How does a small helical protein grip a surface made largely of flexible methionines and exposed backbone, with charged side chains scattered among them? That is the problem posed by this site on a PTS EIIB type-3 domain-containing protein. A binder has to cover the greasy parts without leaving polar groups cut off from both water and a partner.

The target sequence: MKNILLCCAAGMSTSMLVSRMQKYAADQAIDVEINAISINELDSHLANIDCCLLGPQVKYKLAEVQQKLAPLNIPVAVIDIRDYGMMRGDKVLESALAM

The starting design, a 94-residue minibinder: GLKEEEEILKNAKEFAEFLKKEKLFRDYIEVFREGYGLDDKEVEEIVEKLLKIFKKDPEKRVIFIVKLIKALKQGELTKEEMLEVFREIIRELQ

Computed backbone of the complex, before any changes:
């Protein structure tokens, strides 16, 4: 089971994207846990995560998050804005699995 | 491809229902403002025009999403091209 953390800006809704990622995982029998938080909560959510995805709206924090998570061997990537805009949960999940 | 248009429409209807709440719609557009670095004033004008269009004709929310998805699928866009995508869609929906 891969534990995937999504970080977005405070007050942003990611529920549709997460729902589509979960549906794709279920359809493909992929064992994952997906959690979305505000990026401001990152420090309290570092336990047991395998990778971290940043929403496009917090792309400017990529280097900071990478520095924080590198000692924990947690890879970080930014969600492609087109995949986010189209709510391609399949593409976003596949990118997380390749991390 | 032509089969993709049916899939786009089906998904756009579900997506349009999700975006009926003004806050969720604004959150969605904000992703493009931040991601493409669009000007705050121009984005607010776009949002206000779209919300007025949707209030008058809620079915146009689905059409907006379909047109936006098609534009995003064509390839990577510059900041200026993304802004023009929104403006062109508004012109077509008015």

All structures here are predicted, and each verdict on binding comes from scoring those models, not from measurement. Every variant is built from the best design so far, called the reference, and compared with it. Changes are always to the binder.

## Variant 1: L72T+K73V

In helix 4, the binder's L72 rests against target R82, G85 and M86. Its neighbour K73 also meets M86, while sitting near the like charge of target R88. L72T+K73V makes predicted binding far weaker. The binder can no longer be placed reliably, so its new contacts are unknown. Two shorter side chains may lose more packing than removing the charge repays.

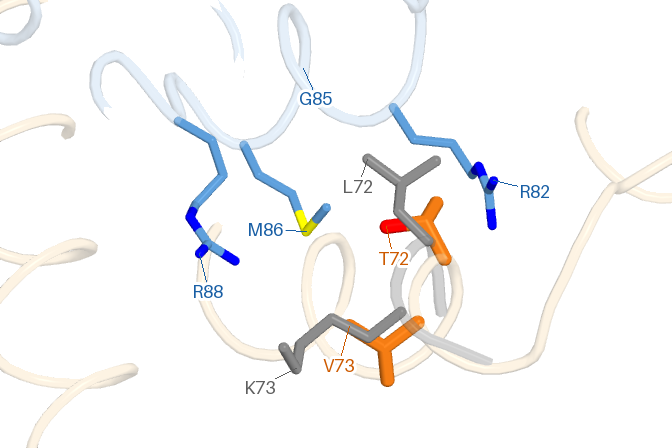
K73V and L72T laid onto the reference pose near target R82, G85, M86 and R88, with old side chains gray, new ones orange and target residues blue. In every panel, a dashed line is a polar contact in that particular model; the discussion ignores those that don't recur across predictions.

## Variant 2: L24M+Y28S

In helix 2, L24 only grazes target S13, whereas Y28 lies against target G85 and M87 and hydrogen-bonds to the G85 backbone. L24M+Y28S is predicted to be highly detrimental to binding. No dependable complex emerges. Serine keeps a hydroxyl but lacks tyrosine's ring and reach, making it the likelier culprit, though the changes are not separated.

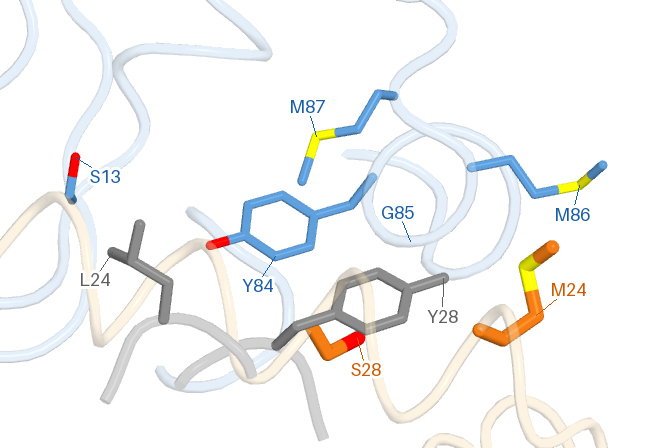
Y28S and L24M beside target S13, Y84, G85, M86 and M87.

## Variant 3: Y28V+E34P

Y28, the partner of target G85 and M87, now changes along with E34, which leans on target Q57. The predicted affinity trails that of the reference by a wide margin. The binding geometry is uncertain, and either change could be responsible: valine cannot supply tyrosine's hydrogen bond, and proline may distort helix 2.

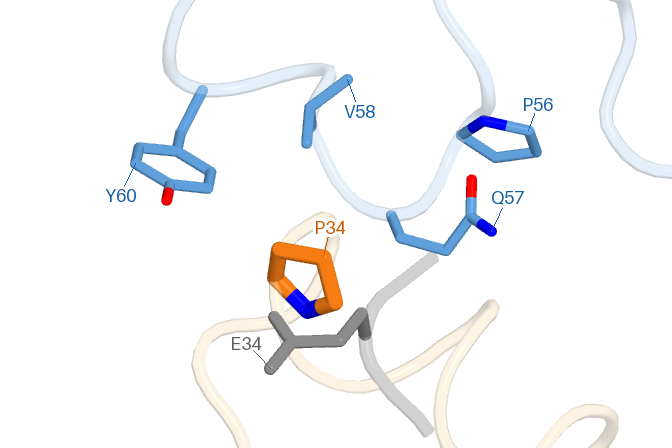
E34P beside target P56, Q57, V58 and Y60.

## Variant 4: L72Q

Here the leucine touching target R82, G85 and M86 changes alone. With L72Q introduced, computed affinity falls sharply. The model offers no trustworthy arrangement of the two chains. Glutamine is close to leucine in size but polar, which suggests that this spot needs a nonpolar side chain.

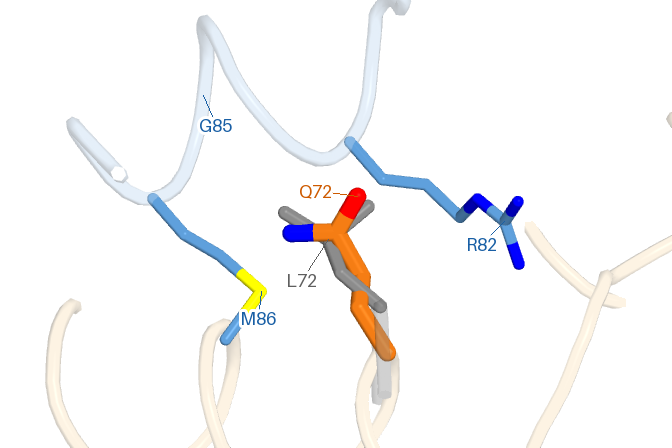
L72Q beside target R82, G85 and M86.

## Variant 5: N11F+D27E+V31F

The binder's N11 makes a backbone hydrogen bond to target R20, D27 touches target M12, and V31 nestles against target P56 and Y84. Relative to the reference, N11F+D27E+V31F is expected to bind much worse. Its placement is unresolved. A phenyl ring may be too bulky for valine's space, but the other changes could also contribute.

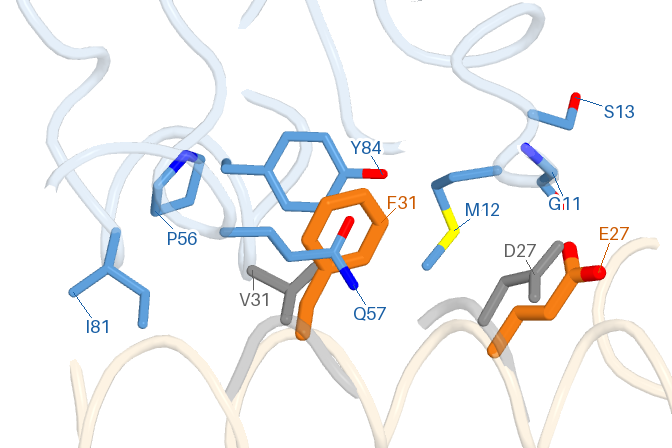
V31F and D27E among target G11, M12, S13, P56, Q57, I81 and Y84.

## Variant 6: E34V

E34 in helix 2 holds a charged side chain against target Q57. Under E34V, predicted binding is better, and this variant becomes the reference. Valine touches the same glutamine. Since glutamate makes no salt bridge here, a compact nonpolar group may provide the contact at a lower cost in shedding water.

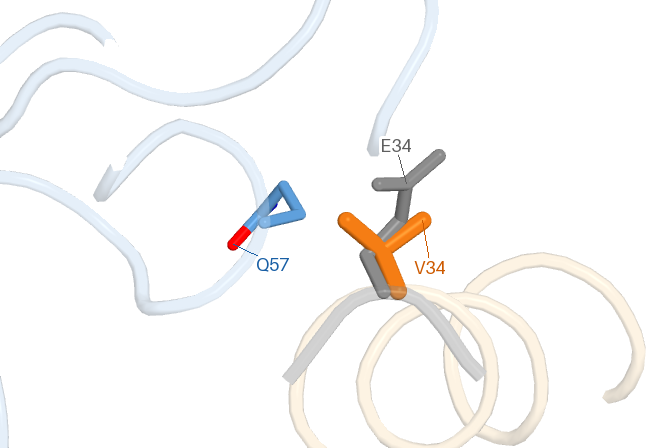
E34V beside target Q57.

## Variant 7: N11W+L24N

N11 in helix 1 lies against target R20 and hydrogen-bonds to it, while L24 brushes target S13. N11W+L24N makes little difference to predicted binding, so the reference stays. Tryptophan gives up the hydrogen bonds but spreads over target R20, M86 and M87, perhaps an even trade. N24 remains marginal to the interface.

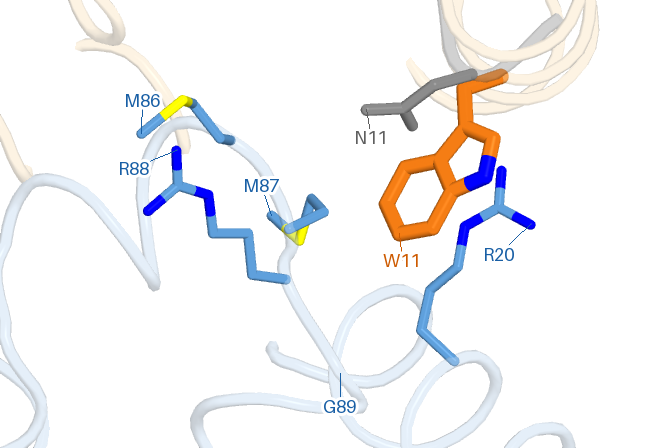
N11W beside target R20, M86, M87, R88 and G89.

## Variant 8: Y28D+V34Y

Y28 covers target G85 and M87 and bonds to the glycine's backbone, and V34 contacts target Q57. The models rate Y28D+V34Y as very detrimental to binding. They yield no reliable docking. Aspartate would put a charge where an aromatic ring sat, a plausible penalty, although added bulk at position 34 may matter too.

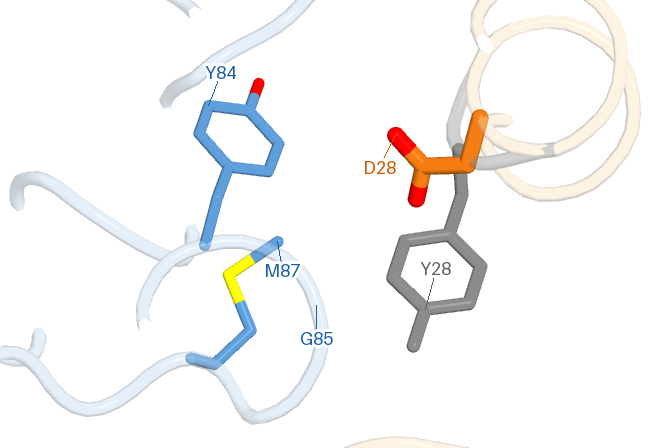
Y28D laid onto the reference pose near target Y84, G85 and M87.

## Variant 9: E14K

E14 in helix 1 forms a salt bridge with target R20. The affinity computed for E14K trails that of the reference. Lysine makes only glancing contact with target M16 and R20. The charge reversal removes the salt bridge, which is the likely cause.

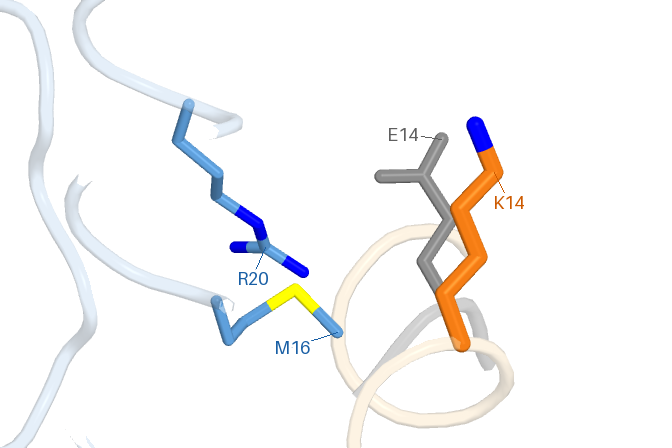
E14K beside target M16 and R20.

## Variant 10: D40K+I69M

D40 in helix 3 has no lasting contact with the target, and I69 in helix 4 presses on target M86. With D40K+I69M introduced, predicted affinity rises, and both changes pass into the reference.

M69 still meets target M86, and K40 stays out of the interface. Elsewhere, the binder's D27 gains a hydrogen bond to target S13, F32 reaches target I81, and the G35 backbone bonds to target K59. The binder may be seated a little differently, but neither change can be credited alone.

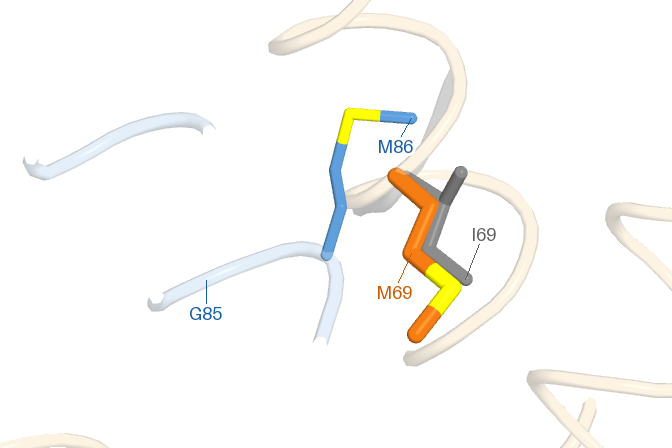
I69M beside target G85 and M86.

## Variant 11: F15Y+L24E+V31M

F15 in helix 1 sits against target M16 and M87, L24 now contacts target M12, and V31 meets target P56 and Y84. Relative to the reference, F15Y+L24E+V31M is predicted to bind worse.

Y15 keeps its partners, E24 hydrogen-bonds to target S13, and M31 adds target I81. The binder's F18 and D27 lose contacts with S13, while K23, D27 and E30 gain others at target G11 and M12. This reshuffling does not clearly explain the result.

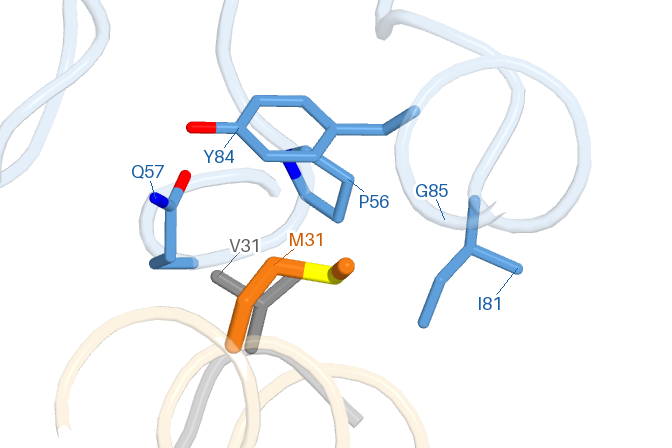
V31M beside target P56, Q57, I81 and Y84.

## Variant 12: F18N

F18 in helix 1 lays its ring against target S13 and M16. Under F18N, modelled binding is worse. Asparagine reaches only M16, and the binder's D27 loses its hydrogen bond to S13. A small polar amide probably covers this patch less well than a broad ring.

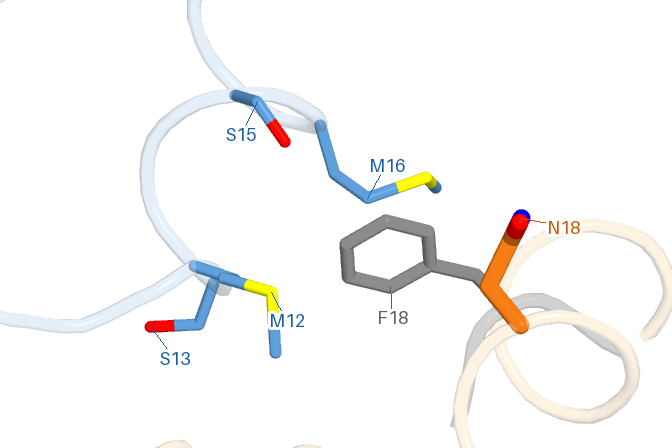
F18N beside target M12, S13, S15 and M16.

## Variant 13: F15I+L24A+I65M

F15 touches target M16 and M87, L24 touches target M12, and I65 in helix 4 has no consistent target partner. F15I+L24A+I65M leaves predicted binding about the same and is not kept.

I15 adds target M86 and M65 skims target G85, but A24 loses contact. Hydrogen bonds from the binder's N11 backbone to target R20, and from D27 to target S13, also disappear. Gains and losses may cancel.

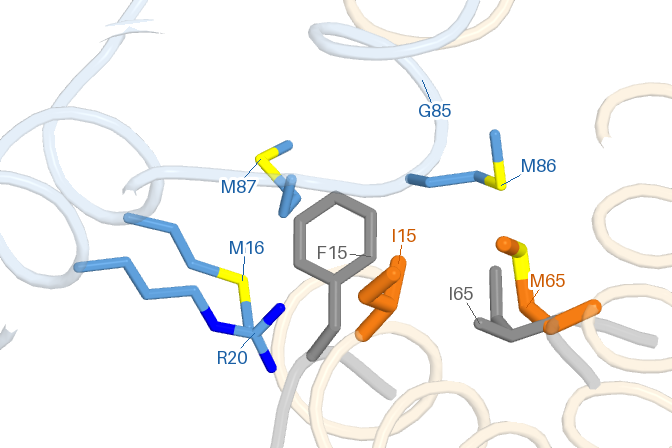
F15I and I65M beside target M16, R20, G85, M86 and M87.

## Variant 14: V31N+V34D+L72Q

V31 contacts target P56 and Y84, and V34 contacts target Q57. L72 covers target G85 and M86 and makes a backbone hydrogen bond to target R82. V31N+V34D+L72Q is expected to be severely detrimental to binding.

The binder adopts a different pose. N31 hydrogen-bonds to target R20 and the M86 backbone, D34 forms a salt bridge with R20, and Q72 hovers by target G11, M12 and S13. These polar links apparently cannot replace the original nonpolar fit.

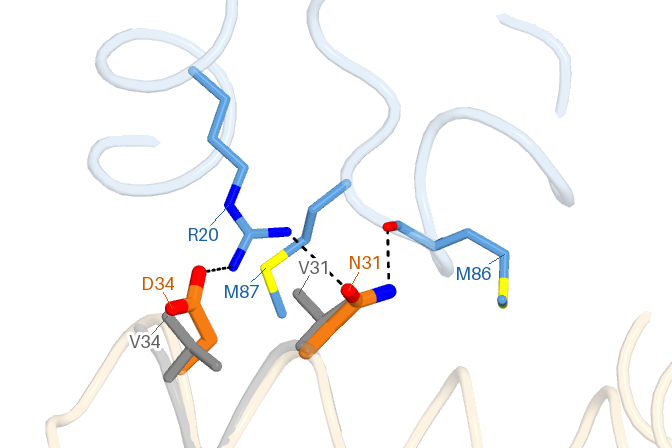
V31N and V34D near target R20, M86 and M87, with the reference binder laid onto the variant's pose.

## Variant 15: E30Q+L72P

E30 in helix 2 has no stable target contact, while L72 engages target R82, G85 and M86. The predicted affinity of E30Q+L72P lags far behind the reference. No convincing bound position is found. Proline is the likelier cause, since it removes leucine's reach and tends to break helices.

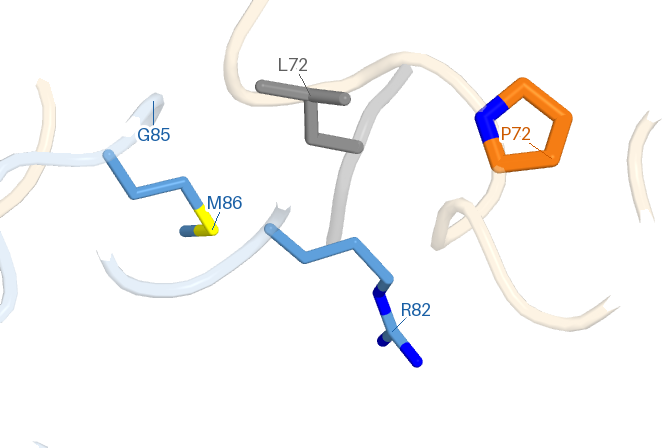
L72P laid onto the reference pose near target R82, G85 and M86.

## Variant 16: F15I+I65M+M69I

F15 lies on target M16 and M87, I65 makes no regular contact, and M69 meets target M86. Relative to the reference, F15I+I65M+M69I is predicted to bind better, and it takes over as the reference.

I15 spans target M16, M86 and M87, M65 just reaches G85, and the restored I69 keeps M86, although the binder's N11 loses its backbone bond to target R20. Wider methionine coverage may help. However, variant 13 shares F15I+I65M without a gain, so keeping L24, restoring I69 or both seem to matter.

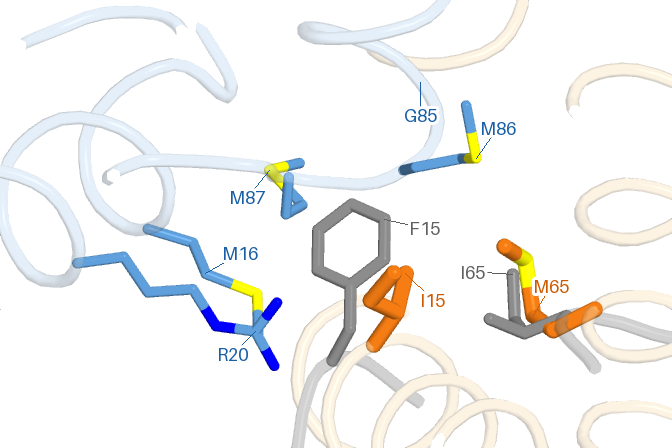
F15I and I65M with target M16, R20, G85, M86 and M87.

## Variant 17: F32A

F32 in helix 2 rests on target G85. With F32A introduced, computed affinity holds roughly steady, and the reference is unchanged. Alanine only brushes target I81. The binder's K23, D27 and E30 pick up contacts at target G11 and M12, while F18 leaves target S13. The ring may contribute little, or the new contacts may compensate.

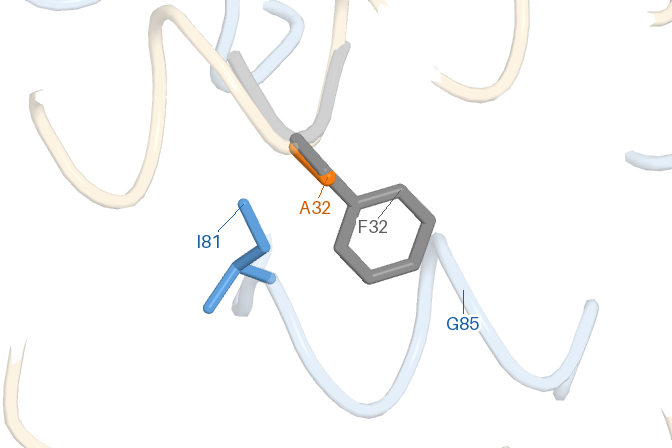
F32A beside target I81 and G85.

## Variant 18: N11D+I69S

N11 hydrogen-bonds to target R20 and the backbone of target M86, the residue that I69 also touches. N11D+I69S makes predicted binding much weaker. D11 gains a salt bridge with R20 but loses the bond to M86, while S69 still contacts that methionine. The lost bond or serine's poorer nonpolar cover could each outweigh the new charge pair.

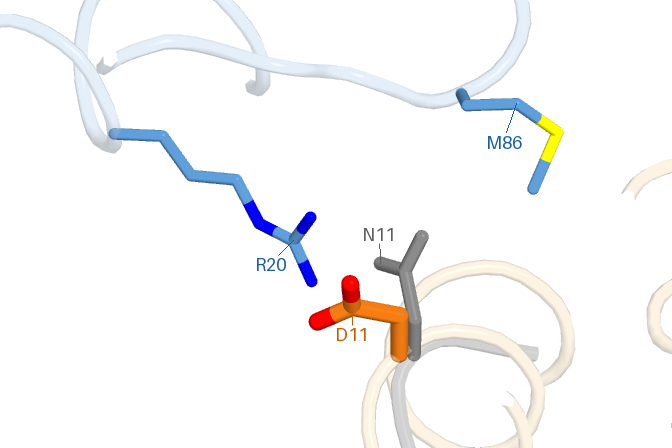
N11D beside target R20 and M86.

## Variant 19: I15V+Y28L

I15 contacts target M16, M86 and M87, while Y28 covers target G85 and M87 and bonds to the G85 backbone. I15V+Y28L is computed to be strongly detrimental to binding.

V15 no longer reaches M86, and L28 touches only G85, without the hydrogen bond. The binder's F18, G35 and L72 also lose contacts, with target S13, K59 and G85 respectively. Shrinking both side chains seems to loosen the wider interface.

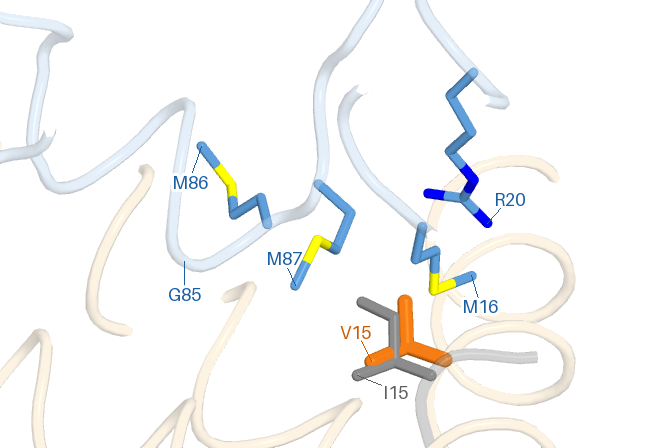
I15V beside target M16, R20, G85, M86 and M87.

## What this target wants

The best design is variant 16, which carries F15I+E34V+D40K+I65M relative to the start. It is predicted to bind far better than the start, with a confidently modelled interface.

Its sequence: GLKEEEEILKNAKEIAEFLKKEKLFRDYIEVFRVGYGLDKKEVEEIVEKLLKIFKKDPEKRVIFMVKLIKALKQGELTKEEMLEVFREIIRELQ

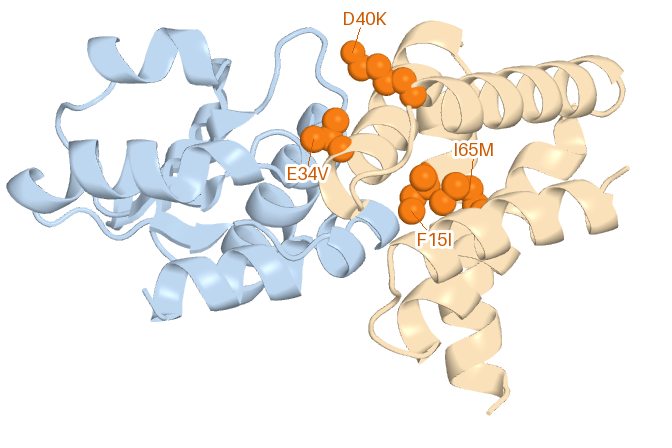
The whole final complex, with the target pale blue, the binder pale orange and side chains that differ from the start as orange spheres.

The predictions favor nonpolar cover around target G85, M86 and M87, supplied by the binder's L72, I15, I69 and Y28, whose hydroxyl also bonds to the target backbone. The case for L72 is the most direct. Y28 never changes alone, but every variant lacking it fares far worse.

Around that centre, they favor a ring at binder position 18 for target S13 and M16, an acid at 14 for target R20, and valine at 34 against target Q57. A compact nonpolar residue at 31 also appears to suit target P56 and Y84, though that evidence comes from combined changes. Binder positions 24 and 32 look more forgiving.

They disfavor polar residues or proline at 72, smaller side chains at 28, a small polar residue at 18 and a positive charge at 14. They also argue against trading nonpolar cover for a salt bridge, since both variants that gain one with target R20 are predicted to bind far worse.